Design review of a minibinder against an Actinomycetes phosphopantetheine-binding protein

The target is a phosphopantetheine-binding protein from Actinomycetes, or possibly one domain of it.

Target sequence: MKPRHPDAAERSTALTAIWREVLRNEDLSENSDLFEYGGMSLHVLQIVGRIYDTLGIDVKPRHVFRHSSPLGLSDFLEKESEKGPRTRQSTRP

The site combines helical residues, including Phe35, Glu36, Ser41, Leu42, Leu45, Pro61, Arg62, Phe65 and Arg66, with the loop residues Asp33, Gly38, Gly39, Met40, Lys60 and Ser68. The 90-residue starting binder meets it mainly through helices 1 and 5.

Starting sequence: PSSEEIIVDVVLAVVLLGPDDEEIRRAGEKMRGMSLQEVIDFTVEFARRHYGEEPARLAKRILEKAVRGERVELSERVELIKARRRALAQ

Structure prediction before any mutation:
Amino acid sequence: MKPRHPDAAERSTALTAIWREVLRNEDLSENSDLFEYGGMSLHVLQIVGRIYDTLGIDVKPRHVFRHSSPLGLSDFLEKESEKGPRTRQSTRP
Amino acid sequence: PSSEEIIVDVVLAVVLLGPDDEEIRRAGEKMRGMSLQEVIDFTVEFARRHYGEEPARLAKRILEKAVRGERVELSERVELIKARRRALAQ
């Protein structure tokens, strides 16, 4: 059973693993910008493919370019999954 | 990275991973028949039109260095990415 909306930490952890695999650098963290660690446009395309293979999410390459750390992309993807301006179910009591 | 890899990287970063799916498709069709110098000129103008003067200037410098076989530093490529982000954040 898959979580419907994994929290940002869980998603960021999965994306960090993808960054580490594609860039071949096990020292990368969720805050590591792929371009600052030598990533190039072709690495962005590889990351997109891995995200689909691992998480089932169809992310566009330009979104990885714009949100080029695991945490940054995770936050973007969370916002993309929050559709509709309907009143949210919030339980305070 | 080789000069060719850097040129491909910049063209992808500026044009083919650009701001709008339709602009990207049209640009790809147009570049199909271009020489290398024509692709470089197109890429710089695309950056100027969509991102502004600073990203265009950085892309031009990187592309010119790559064509001449000069070393392009990582910091130069990162500066292009940062300039593009600043332009798109407005």

All structures here are computer models, and all binding effects are predicted from them rather than measured. Each variant places its replacements in the working design, the best binder so far, and is compared with it.

(1) Leu74Tyr replaces a helix 5 leucine that rests on target Gly38. The binder with this replacement is predicted to underperform the working design by a wide margin. No reliable bound arrangement emerges, perhaps because an aromatic ring is too bulky so near the target's backbone.

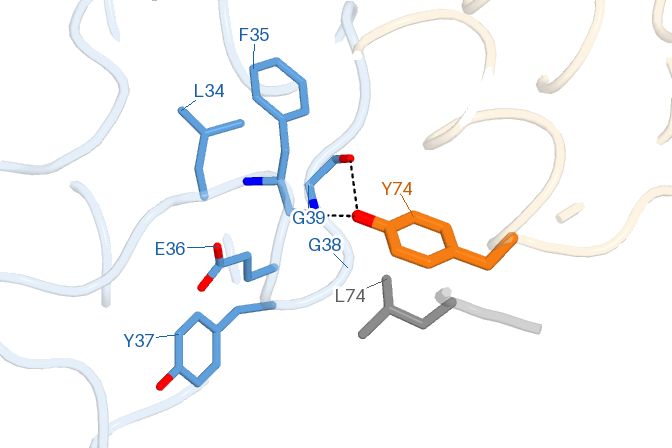
Leu74Tyr near target Phe35, Glu36 and Gly38, with the old side chain gray, the new one orange and target residues blue. In every panel, a dashed line is a polar contact in that particular model; a bond that most other predictions lack is treated as absent in the text.

(2) Glu5Ala/Asp9Leu removes two acids from helix 1. Glu5 grazes target Met40, while Asp9 lies against Met40 and hydrogen-bonds to target Ser41. When introduced together, the replacements severely impair predicted binding, and the binder's placement becomes uncertain. Leucine cannot make the aspartate's side-chain hydrogen bonds, a likely cause, though neither change is tested alone.

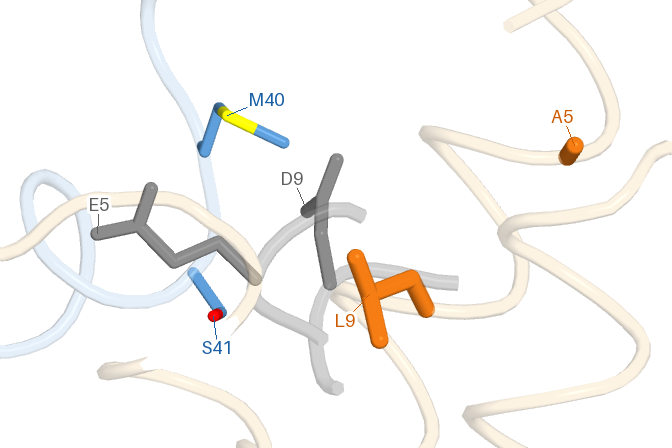
Glu5Ala/Asp9Leu beside target Met40 and Ser41.

(3) Ala13Ile enlarges a helix 1 residue touching target Phe65. Swap it in and the binder is expected to end up weaker. The model finds no dependable fit, which suggests too little room for a branched side chain.

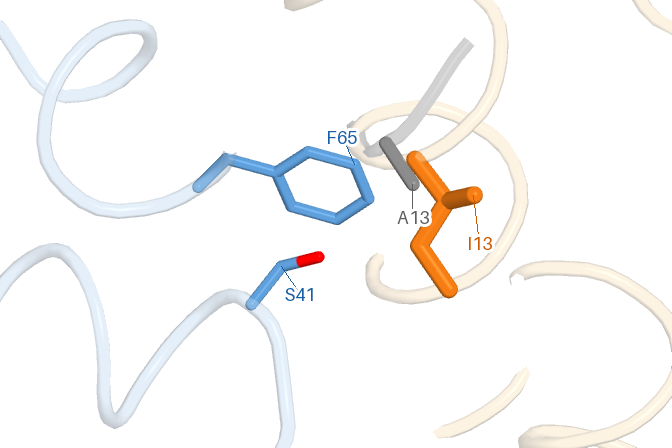
Ala13Ile with target Ser41 and Phe65.

(4) Leu17Ala shortens another helix 1 residue touching target Phe65. This variant is predicted to outbind the working design by far and takes its place. Alanine still reaches Phe65, although binder Ile81 loses contact with that ring. The smaller side chain may let helix 1 sit more comfortably against the target.

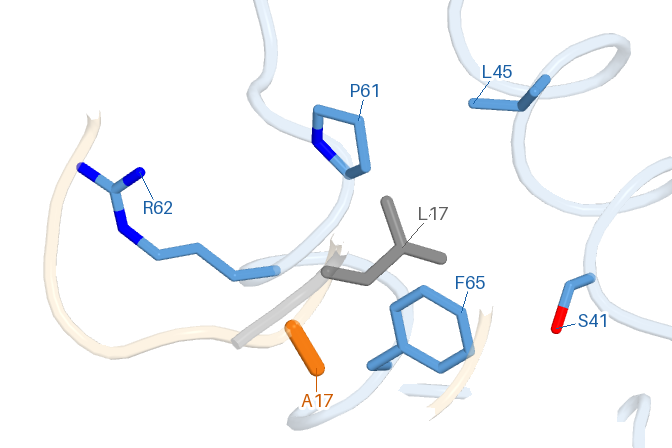
Leu17Ala with target Leu45, Pro61, Arg62 and Phe65.

(5) Leu12Val alters a helix 1 residue lying against target Ser41. In this binder, the replacement sharply impairs computed binding. Valine keeps the contact, so the contacts alone do not explain the loss. Its shorter reach or lower helix propensity may contribute.

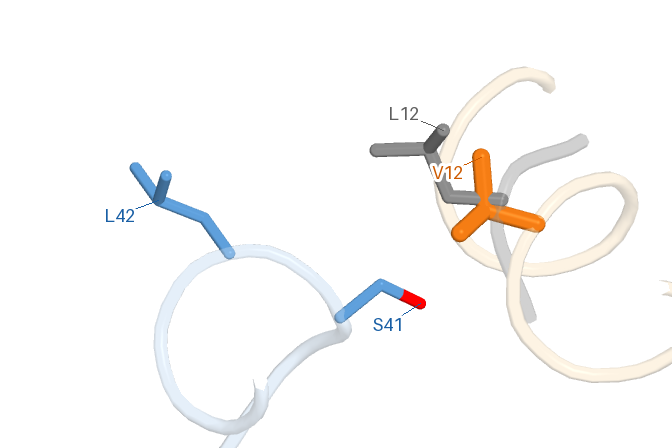
Leu12Val beside target Ser41 and Leu42.

(6) Ala17Met puts a long, flexible side chain where alanine meets target Phe65. With it, the binder ends up weaker in the prediction. Methionine touches target Phe65 and Arg66, and binder Leu16 gains contact with target Pro61. Since alanine also beats leucine here, a compact fit probably matters more than added contacts.

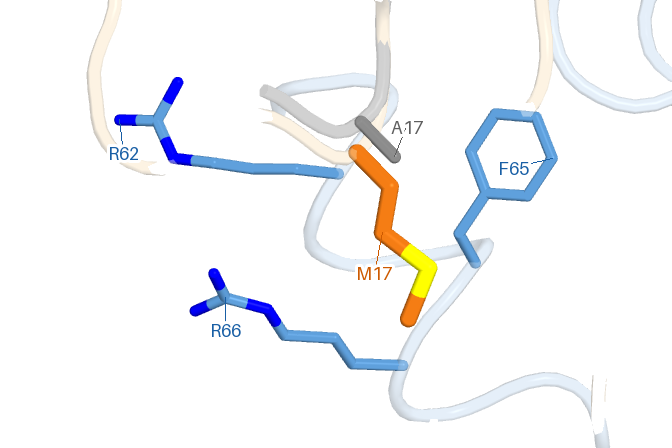
Ala17Met with target Arg62, Phe65 and Arg66.

(7) Ala13Phe/Ala17Lys changes two alanines that touch target Phe65, with Ala13 also making a backbone hydrogen bond to target Ser41. The variant is predicted to fall far short of the working design. It has no well-defined bound position. Crowding would fit the earlier results at both sites, but the individual effects cannot be separated.

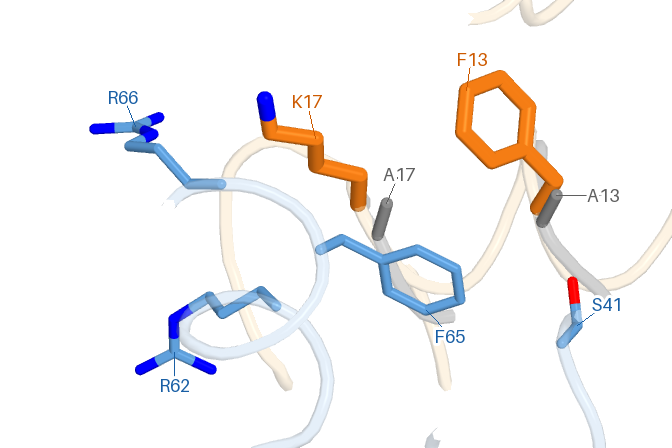
Ala13Phe/Ala17Lys with target Ser41, Arg62, Phe65 and Arg66.

(8) Asp21Tyr/Arg77Phe replaces a helix 2 aspartate salt-bridged to target Lys60 and Arg62, and a helix 5 arginine that brushes target Gly39 and Met40. Together they greatly impair modelled binding, leaving no trustworthy complex. Lost charge pairing or added bulk could contribute, and neither replacement can be singled out.

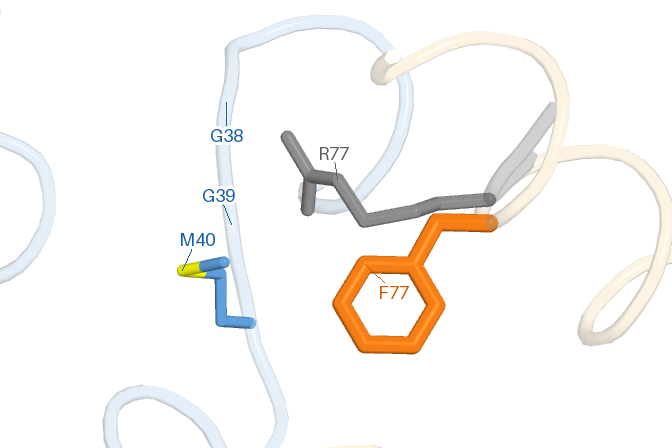
Arg77Phe near target Gly38, Gly39 and Met40.

(9) Pro19Ala/Arg84Met changes a loop proline and a helix 5 arginine, which only skim target Arg62 and Phe65, respectively. Swap in the pair and the binder is predicted to be stronger, so it becomes the working design. Ala19 remains marginal and Met84 has no consistent contact, but binder Leu16 now meets target Pro61 and binder Ile81 regains Phe65. The benefit may be indirect and cannot be assigned to either replacement.

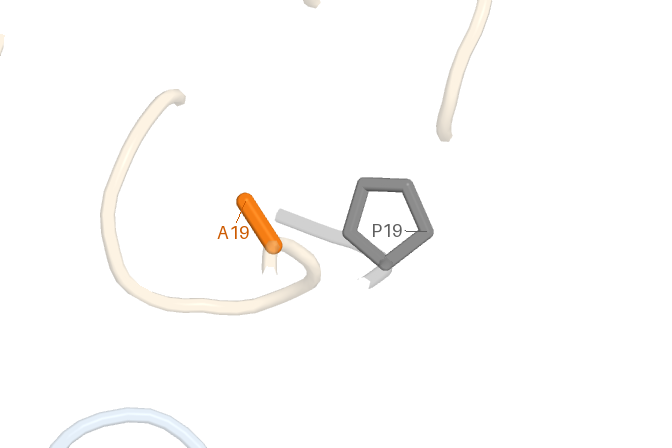
Pro19Ala, with no target residue near enough to be drawn.

(10) Pro1Val changes the binder's first residue, which leans on target Met40. The variant roughly matches the working design in predicted binding and is not kept. Valine makes the same contact, suggesting that either small nonpolar side chain serves.

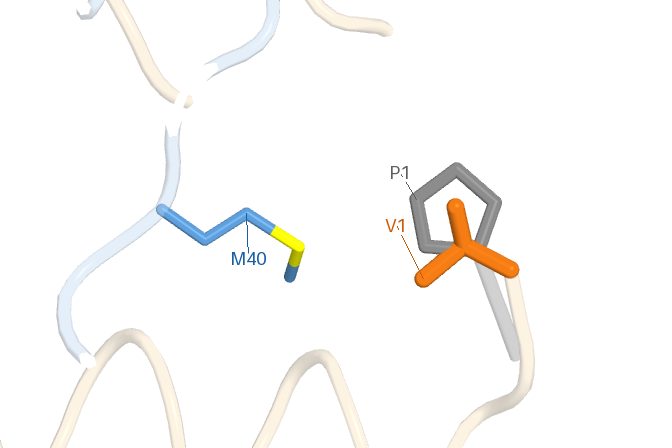
Pro1Val beside target Met40.

(11) Ile81Asp puts an acid where helix 5 contacts target Phe35 and Phe65. Once introduced, it strongly impairs predicted binding. Aspartate retains only Phe35, and binder Pro1, Leu16 and Leu74 lose target Met40, Pro61 and Gly38, respectively. A charge against this aromatic patch probably unsettles the wider interface.

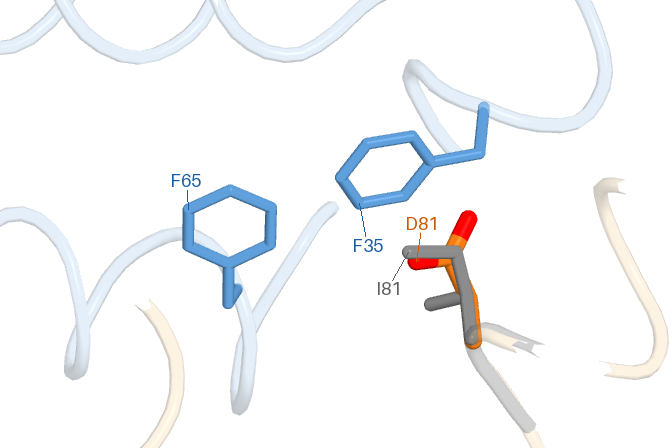
Ile81Asp with target Phe35 and Phe65.

(12) Asp20Ala/Leu74Val trims a loop aspartate that grazes target Arg62 and the leucine on target Gly38. With both swapped in, the binder is expected to bind much like the working design, which stays unchanged. Ala20 has no lasting contact, Val74 keeps Gly38, and binder Arg77 gains a hydrogen bond to the backbone of target Gly39. Neither original side chain appears essential.

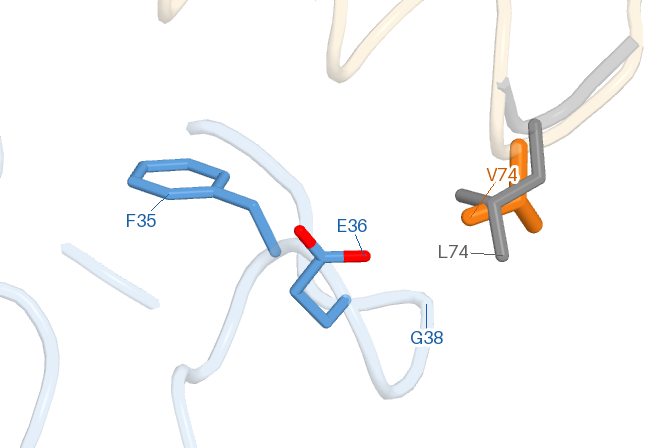
Leu74Val with target Phe35, Glu36 and Gly38.

(13) Gly18Tyr/Asp21Trp replaces a loop glycine at the fringe of target Arg62 and the aspartate now paired only with target Lys60. The variant about matches the working design in computed binding and is set aside. Tyr18 stays peripheral, Trp21 lies against target Leu45 and Pro61, and binder Asp20 forms a salt bridge with Arg62. These gains may offset the lost Lys60 bridge.

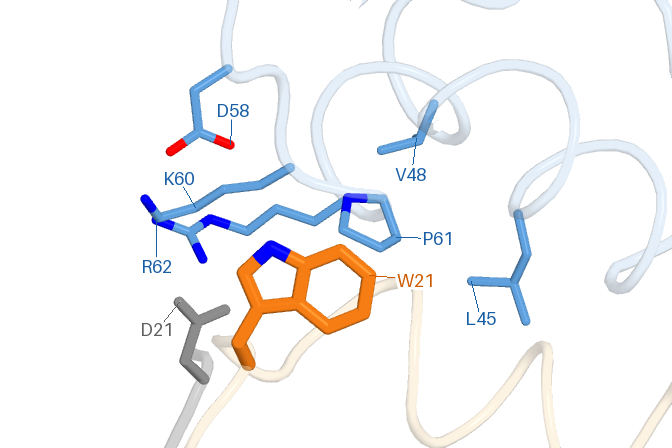
Asp21Trp with target Leu45, Lys60, Pro61 and Arg62.

(14) Leu16Pro/Val78Arg changes a helix 1 leucine touching target Leu45, Pro61 and Phe65, and a helix 5 valine touching target Phe35 and Glu36. Introducing the pair badly impairs predicted binding, and no convincing complex forms. Proline may distort helix 1, arginine may fit poorly against Phe35, or both.

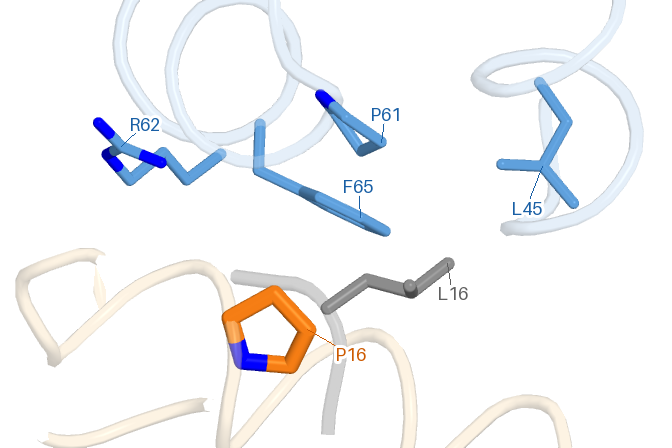
Leu16Pro with target Leu45, Pro61, Arg62 and Phe65.

(15) Leu16Glu places an acid at that same contact with target Leu45, Pro61 and Phe65. Swap it in and predicted binding ends up about the same, so leucine stays. Glutamate keeps Pro61 and Phe65 but loses Leu45, while binder Ala17 gains a backbone hydrogen bond to target Arg66. Glutamate's methylene groups may supply enough packing while preserving the helix.

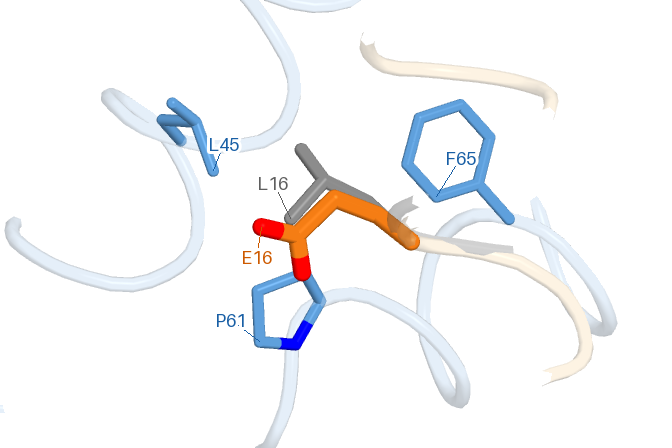
Leu16Glu with target Leu45, Pro61 and Phe65.

(16) Leu74Val, now alone, shortens the residue resting on target Gly38. This binder is predicted to run about level with the working design and is not adopted. Valine holds Gly38, and binder Arg77 again hydrogen-bonds to the backbone of target Gly39. The position seems to accept modest aliphatic side chains more readily than tyrosine.

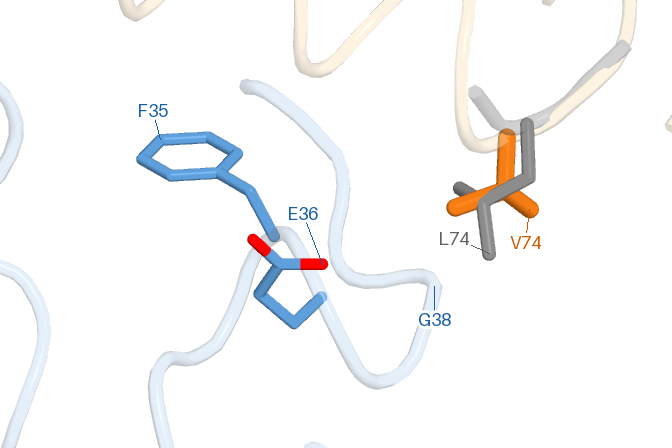
Leu74Val beside target Phe35, Glu36 and Gly38.

The best design overall is variant 9, carrying Leu17Ala/Pro19Ala/Arg84Met. Its interface is modelled with confidence, and it is predicted to bind far better than the starting binder.

Final sequence: PSSEEIIVDVVLAVVLAGADDEEIRRAGEKMRGMSLQEVIDFTVEFARRHYGEEPARLAKRILEKAVRGERVELSERVELIKAMRRALAQ

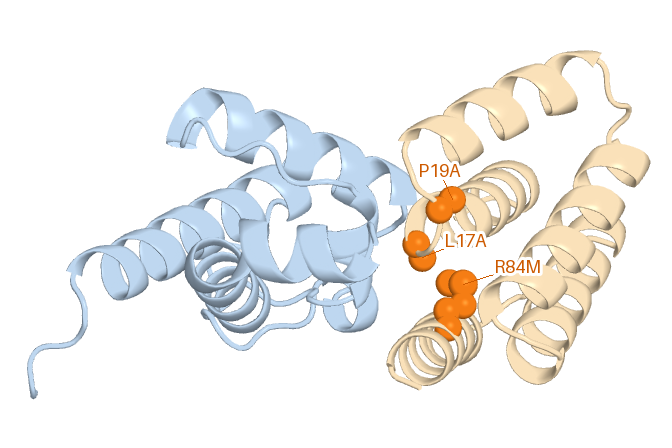
The final complex, with the target pale blue, the binder pale orange and side chains that differ from the start as orange spheres.

The predictions favor a binder whose helix 1 fits closely over target Ser41 and Phe65, with alanine at binder positions 13 and 17 and leucine at 12. Binder Asp9 appears worth keeping for its hydrogen bonds to Ser41, though that evidence comes from a paired replacement. On helix 5, they favor nonpolar Ile81 against target Phe35 and Phe65, and leucine or valine at 74 against target Gly38. Binder Val78 adds packing on Phe35, while binder Lys82 and Arg85, neither of which is varied, form salt bridges with target Glu36 and Asp33, respectively.

The binder has more latitude elsewhere, tolerating valine at 1, glutamate at 16 and, alongside Tyr18, tryptophan at 21. The predictions argue against larger side chains at 13 and 17, valine at 12, tyrosine at 74 and aspartate at 81, as well as the pairs Glu5Ala/Asp9Leu, Asp21Tyr/Arg77Phe and Leu16Pro/Val78Arg.